An exposed tyrosine, set on a helix between an arginine and a glutamate, marks a site on the head-to-tail joining protein that extends to a neighbouring helix and a pair of strands. The binder is a nanobody. Structures and binding effects alike are a prediction model's presumably reasonable guesses, and none is measured.

Target sequence: MPTLTPSEIAEITQRLTEARAALHALHLGQSAVEVRDSNGDSVRYTPANASRLRAYIAELEQALKNDSVATTRGRRPMVPTWG

Starting nanobody: EVQLVESGGGLVQPGGSLTLSCAASGFSFRINYMAWYRQAPGKKRELVAGIGLLGNTDYMDSVKGRFTISRDNAKNSVYLQMNSLRAEDTAVYYCARPLMFFGPESSYAHWGQGTLVTVSS

The predicted pose of the binder on its target:
Amino acid sequence: MPTLTPSEIAEITQRLTEARAALHALHLGQSAVEVRDSNGDSVRYTPANASRLRAYIAELEQALKNDSVATTRGRRPMVPTWG
Amino acid sequence: EVQLVESGGGLVQPGGSLTLSCAASGFSFRINYMAWYRQAPGKKRELVAGIGLLGNTDYMDSVKGRFTISRDNAKNSVYLQMNSLRAEDTAVYYCARPLMFFGPESSYAHWGQGTLVTVSS
């Protein structure tokens, strides 16, 4: 599979963050978690959906792992920039 | 500029077979979950089948063993093979790119136009 673009990586990362937050809420004992997008549509997560949510998270993690990752910057140290 | 174009709908006899296709453009197909939903008259739109970016599939219970979802990333296409069709499968079928994974009544960024499947004796 070709390398993911920076835009694709950013989108997968955002989706992963949202999915993990939903799974965490279910683990905290909520029987349903509803998340609305900017279009007014909603996604409802329940314990019945938890296995699909877990599988979704695993696929996103695997896609980043397959693509990533070795950014080879070991030739010089990272220097923080503050202005 | 994102487009999802369904084809393959039509009239079919009970017990028959039909293949739906969806050609996608304008987005990075390979990193997206894809799904087929359907809506019968007077019913809510419901998930029929979904396929993940690494090829994992899931189906609603009533179509398991009869329907098969597949994708071809080289052609930016998703397919639904429907076998052993029954009257209750009559609906408008929609190709969709879900916002996340496929849920019961989705949040979508983009929809196809829908293709009508009619199963009648």

Numbering runs sequentially along each chain, without an antibody scheme. Each candidate is made from and compared with the reference, the best design so far, which is initially the starting nanobody.

What does Y33S+D58N do?

Result: Computed binding is essentially unchanged, and the reference stays. In CDR1, binder Tyr33 packs against target Tyr56 and Glu59 and hydrogen-bonds to the latter, while Asp58 in CDR2 forms a salt bridge with target Arg52. The replacements only graze the target, suggesting that these contacts are dispensable here.

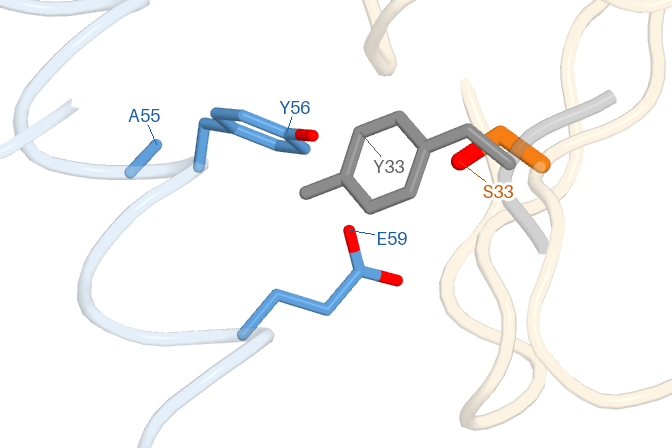
Y33S beside target Tyr56 and Glu59, with the old side chain gray, the new one orange and target residues blue. Dashes in these pictures mark polar contacts in a single prediction; a bond that most other predictions lack is treated as absent in the text.

How does I31W+D58E fare?

Result: It is a far poorer predicted binder and is dropped. Binder Ile31 normally fits against target Glu8 and Ile12, its backbone bonding to target Arg15. Tryptophan may be too bulky there, but the candidate cannot be placed reliably, and neither mutation is tested alone.

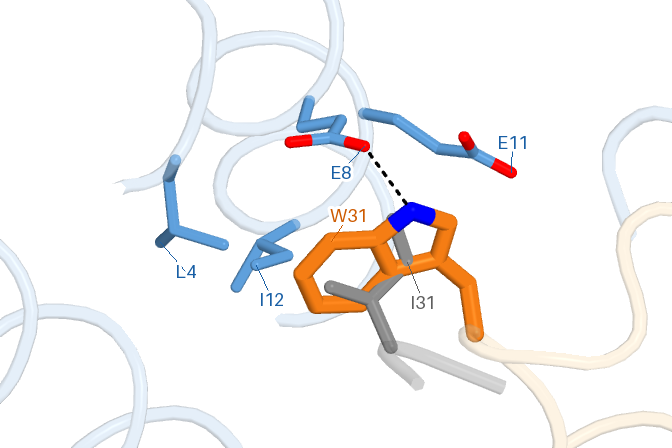
I31W among target Leu4, Glu8, Glu11 and Ile12.

What follows from M100L in CDR3?

Result: Computed binding holds level, so methionine stays. Binder Met100 lies against target Glu18, Tyr45 and Tyr56, whereas leucine meets target Val43 and Tyr45. One hydrophobic fit apparently substitutes for another.

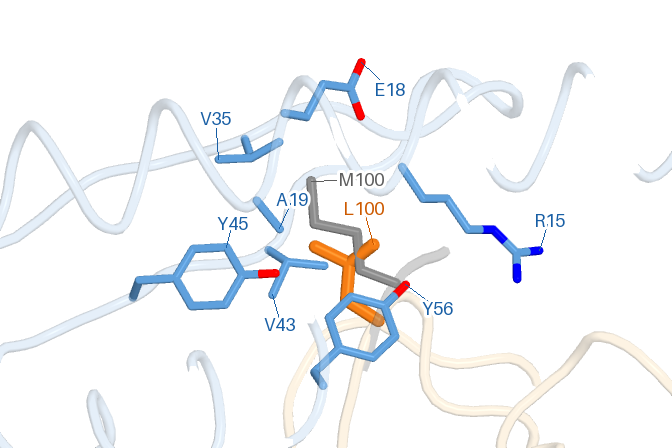
M100L near target Glu18, Val43, Tyr45 and Tyr56.

What happens with L54D+E105T?

Result: Computed binding goes down sharply, and the pair is rejected. Binder Leu54 rests on target Glu59 and Gln62, while binder Glu105 has no steady partner. Aspartate could be repelled by target Glu59, though without a trustworthy pose this remains an inference.

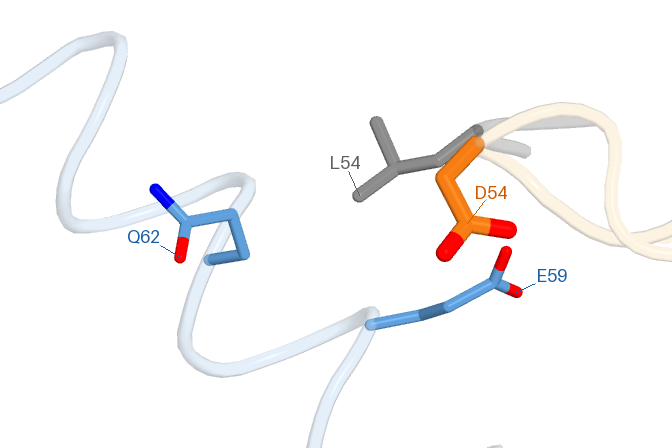
L54D laid onto the earlier design's pose, beside target Glu59 and Gln62.

How does G52S+S107T compare?

Result: This better predicted binder becomes the reference. In CDR2, Ser52 supplies a hydroxyl that glycine lacks and hydrogen-bonds to target Glu59, while binder Leu54 loses its backbone bond to that glutamate. In CDR3, Thr107 gives up serine's bond to the backbone of target Ser42, and the backbone of binder Phe102 gains one to target Arg52. The credit cannot be divided between the mutations.

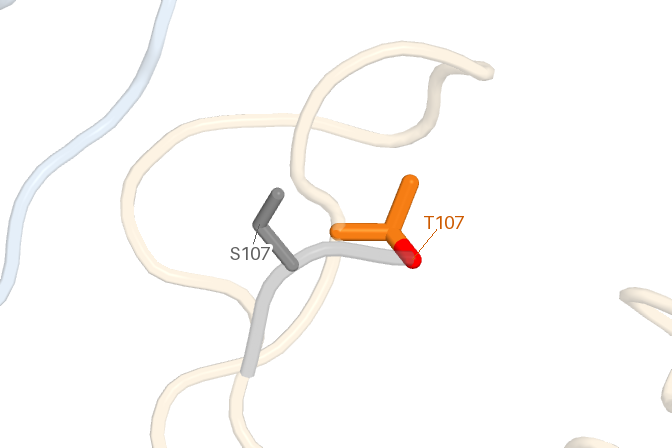
S107T with the old binder laid onto the new pose and no target residue near enough to draw.

What does L53V+L54H do?

Result: Computed binding falls steeply, so both leucines stay. These CDR2 residues cover target Glu59, and binder Leu54 also reaches target Gln62 and Ala63. A shorter valine and a polar histidine may spoil that fit, but there is no dependable pose to check.

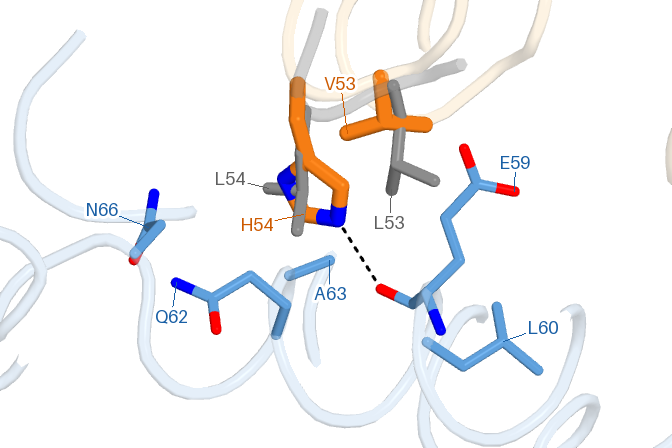
L53V+L54H near target Glu59, Gln62 and Ala63.

What about S28P+S52D?

Result: The candidate is a much poorer predicted binder and is discarded. Binder Ser28 and Ser52 hydrogen-bond to target Glu8 and Glu59 respectively. Neither proline nor charged aspartate can donate such a bond, a plausible explanation, although the new placement is uncertain.

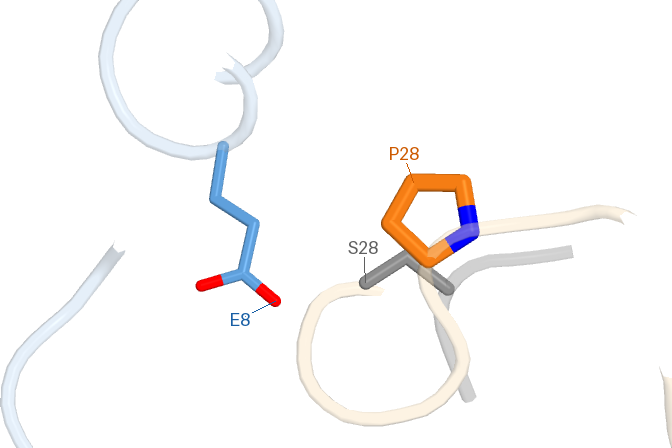
S28P beside target Glu8.

How does Y33E+M100F fare?

Result: Computed binding barely moves, and the reference stands. Binder Glu33 trades tyrosine's contacts for a salt bridge with target Arg52, but sits near the like charge of target Glu59. Binder Phe100 keeps methionine's packing on target Val43 and Tyr56 and adds a backbone bond to the latter, while losing target Val35 and Tyr45. Binder Phe102 also loses its backbone bond. Gains and losses may cancel.

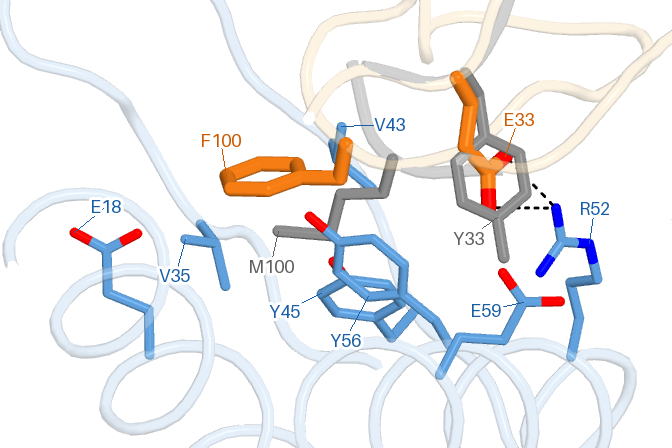
Y33E+M100F among target Val43, Arg52, Tyr56 and Glu59.

What follows from R30K in CDR1?

Result: It is a comparable predicted binder, and arginine is retained. Lysine preserves the salt bridge with target Glu8 and the bond to the backbone of target Thr3, though not the packing on target Leu4. Either positive side chain seems to serve.

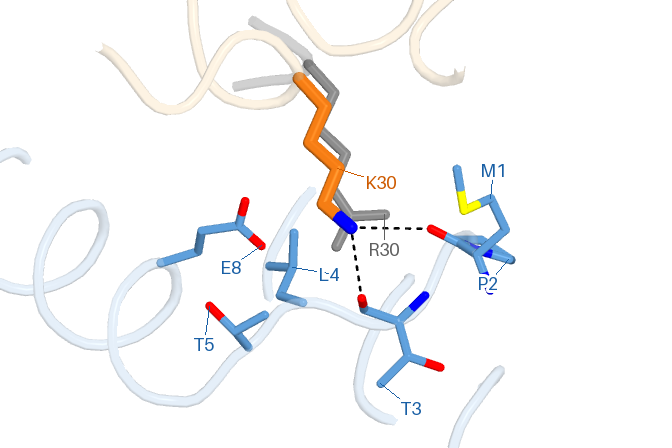
R30K near target Thr3, Leu4 and Glu8.

What happens with L99R+P104G?

Result: Computed binding goes up, and both mutations enter the reference. Binder Leu99 lies against target Asp41, Ser42 and Val43. Arginine keeps the valine contact, forms salt bridges with target Glu18 and Asp37, and bonds through its backbone to target Tyr56. Binder Pro104 only skims target Arg52, and glycine has no steady contact but may let CDR3 rearrange: binder Glu105 now pairs with target Arg44, while binder Phe101 leaves target Tyr45 and Tyr56. Charge matching is a likely contributor, though it is not isolated.

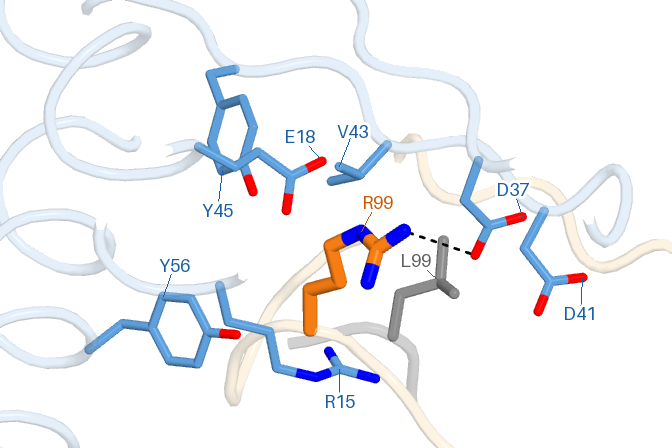
L99R among target Glu18, Asp37, Val43 and Tyr56.

How does Y33N compare?

Result: It is a better predicted binder and is carried forward. Binder Asn33 scarcely reaches target Tyr56 and Glu59, where tyrosine packs closely, but binder Met100 gains contact with target Arg52. Removing the ring may let CDR3 settle. Since serine and glutamate bring no gain in their earlier pairings, small size alone is an incomplete explanation.

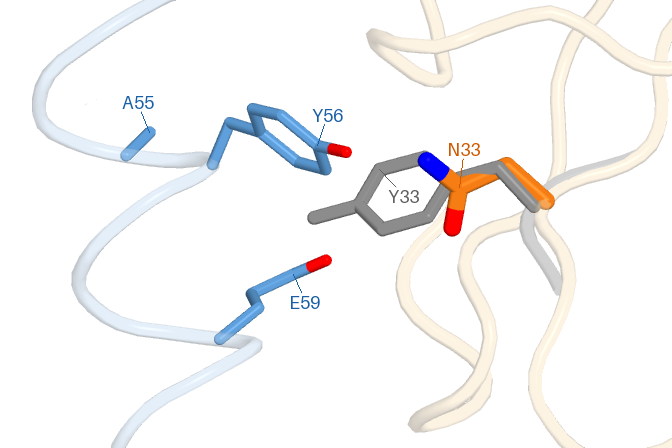
Y33N beside target Tyr56 and Glu59.

What does M100L do in this reference?

Result: Computed binding rises, and leucine is adopted. Binder Met100 by now contacts target Tyr45, Asn49, Arg52, Leu53 and Tyr56, and leucine keeps all but Leu53. The contacts do not explain the gain. The same mutation is neutral in the starting design, so its value appears to depend on its surroundings.

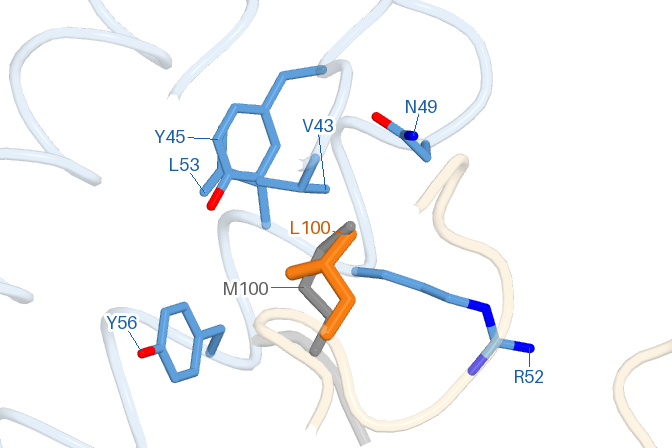
M100L among target Tyr45, Asn49, Arg52, Leu53 and Tyr56.

What about L100M+T107S?

Result: A poorer predicted binder emerges, and the reference is kept. Methionine regains target Leu53, and binder residue 107, now bonded backbone to backbone with target Ser42, holds that bond as either threonine or serine. The decline is consistent with undoing the previous step, though T107S may contribute.

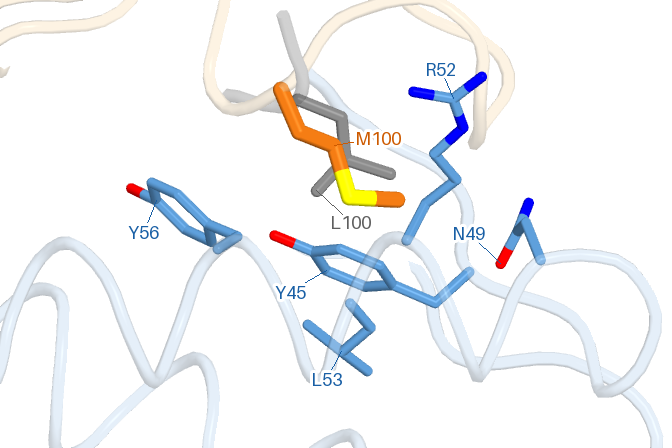
L100M near target Tyr45, Arg52, Leu53 and Tyr56.

How does A109Y in CDR3 fare?

Result: Computed binding drops a long way, so alanine stays. Binder Ala109 nestles against target Gly40 and bonds through its backbone to target Asp41. Tyrosine merely brushes that aspartate, while binder Thr107 loses its bond to target Ser42 and binder Phe102 its packing on target Arg52. The large ring probably pushes the loop off the strand.

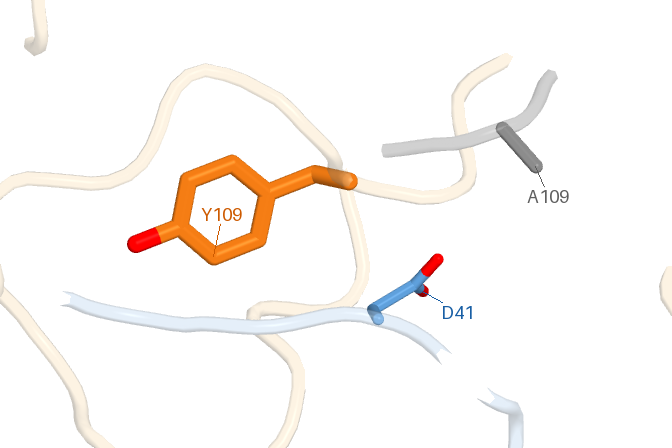
A109Y beside target Asp41, with the old binder laid onto the new pose.

What follows from N56D+R99S?

Result: This is a far poorer predicted binder and is set aside. In CDR2, Asn56 hydrogen-bonds to target Glu59, whereas aspartate confronts it with a like charge. Binder Ser99 loses arginine's salt bridges with target Glu18 and Asp37, and the pose shifts. Both mutations worsen the charge match, so either could be responsible.

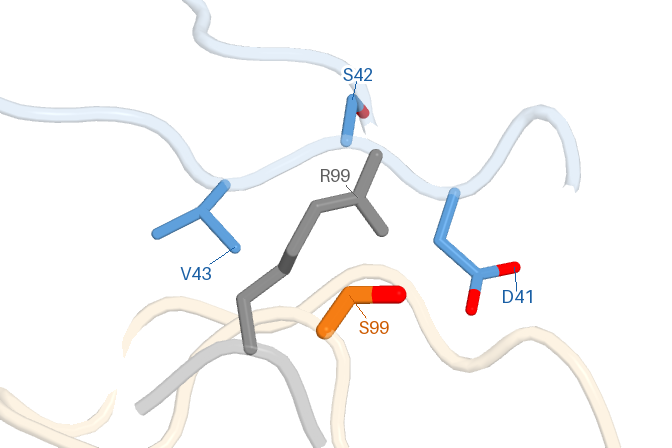
R99S near target Asp41, Ser42 and Val43, with the old binder laid onto the new pose.

What happens with S106Q in CDR3?

Result: Computed binding goes down, and serine remains. Glutamine packs against target Val43, which serine hardly reaches, but binder Phe102 loses its packing on target Arg52, and binder Arg99 comes near the positive target Arg15. These indirect costs may outweigh the added contact.

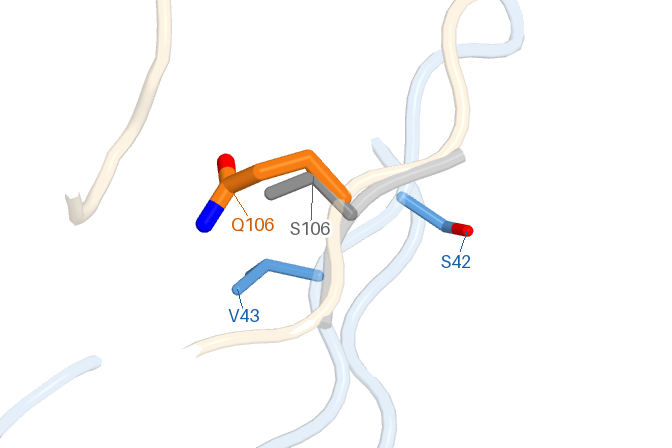
S106Q beside target Ser42 and Val43.

How does R30Y+A109H compare?

Result: It is a much poorer predicted binder and is not kept. Binder Tyr30 packs on target Pro2, Leu4 and Glu8 and hydrogen-bonds to the glutamate, but lacks arginine's salt bridge and bonds to the target backbone. Binder His109 retains alanine's contacts and adds a bond to target Gly40, while binder Leu100 loses target Arg52. Lost charge, added bulk or both could be at fault.

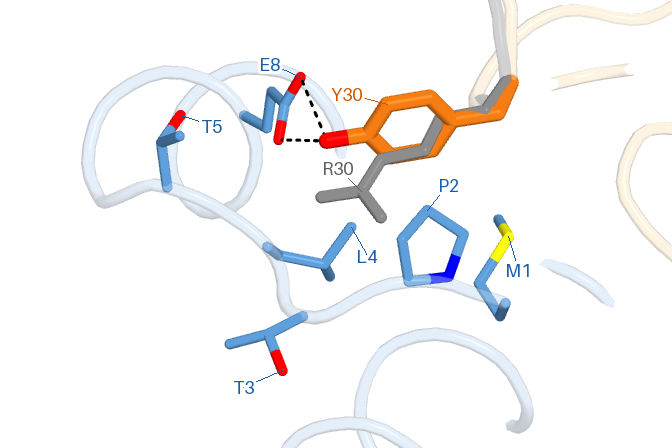
R30Y among target Pro2, Thr3, Leu4 and Glu8.

What does L54N do?

Result: Computed binding declines, leaving leucine in place. Asparagine keeps the packing on target Glu59 and Gln62 and adds hydrogen bonds to the glutamate, so the local contacts do not explain the loss. Shedding water from the amide may cost more than those bonds return, and binder Arg99 again approaches target Arg15.

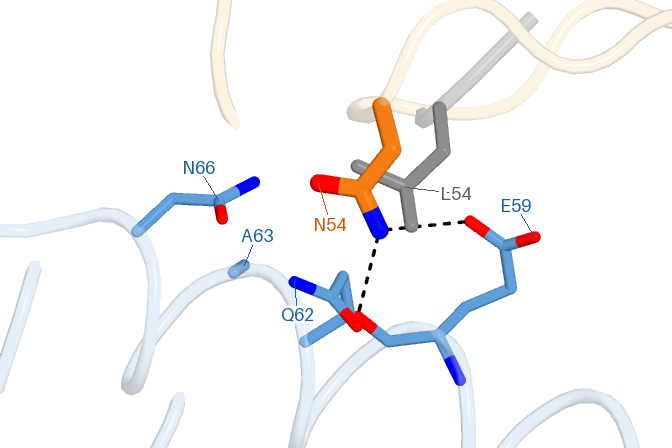
L54N near target Glu59, Gln62 and Ala63.

What about R99L+F102I?

Result: Computed binding goes far down, and the reference holds. Binder Leu99 touches target Asp37 but cannot replace arginine's salt bridges. Binder Ile102 loses phenylalanine's packing and backbone bond with target Arg52. Binder Leu100 and Ala109 also shed contacts, and neither mutation can be blamed alone.

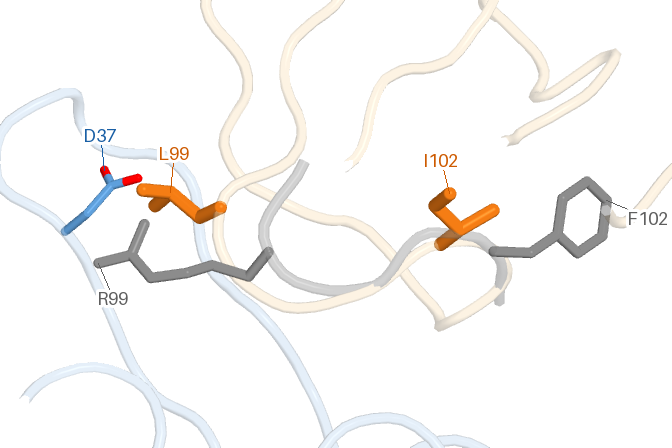
R99L+F102I with target Asp37, the old binder laid onto the new pose.

The best design overall carries Y33N+G52S+L99R+M100L+P104G+S107T. It is a far better predicted binder than the start, with a confidently modelled interface.

Final sequence: EVQLVESGGGLVQPGGSLTLSCAASGFSFRINNMAWYRQAPGKKRELVAGISLLGNTDYMDSVKGRFTISRDNAKNSVYLQMNSLRAEDTAVYYCARPRLFFGGESTYAHWGQGTLVTVSS

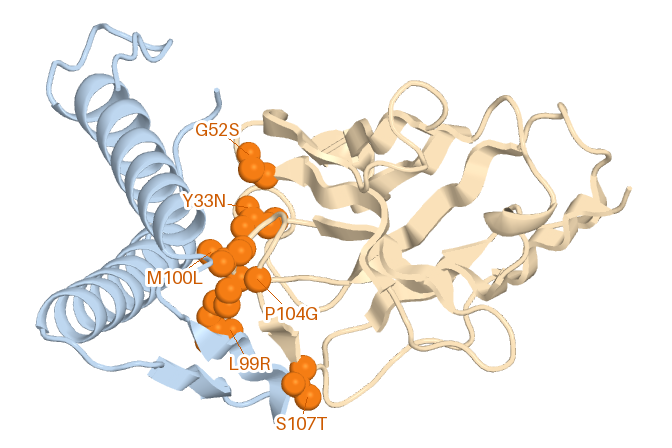
The whole final complex, with the target pale blue, the binder pale orange and side chains that differ from the start as orange spheres.

Against this target, the predictions favor an interface shared among all three CDRs. In CDR1, that means Ser28 and a positive residue at position 30 facing target Glu8, with Ile31 against target Ile12 and Asn32 bonding to target Arg15. Asparagine is preferred to tyrosine at binder position 33. In CDR2, the neutral hydrogen-bond donors Ser52 and Asn56 join Leu53 and Leu54 around target Glu59.

In CDR3, the predictions favor Arg99 bridging target Glu18 and Asp37, binder Leu100 against target Tyr45 and Tyr56, and binder Phe102 on target Arg52. Binder Glu105 and Thr107 pair backbone to backbone with target Arg44 and Ser42, and the binder's small Ala109 sits against target Gly40.

The clearest things to avoid, each tested alone, are tyrosine at binder position 109, glutamine at 106 and asparagine at 54. Paired mutations also argue against acidic CDR2 residues near target Glu59, bulk at binder position 31, and removing the positive charge at 30 or 99. An added hydrogen bond or packing contact does not by itself raise computed binding, so each must be weighed against what the rest of the interface gives up.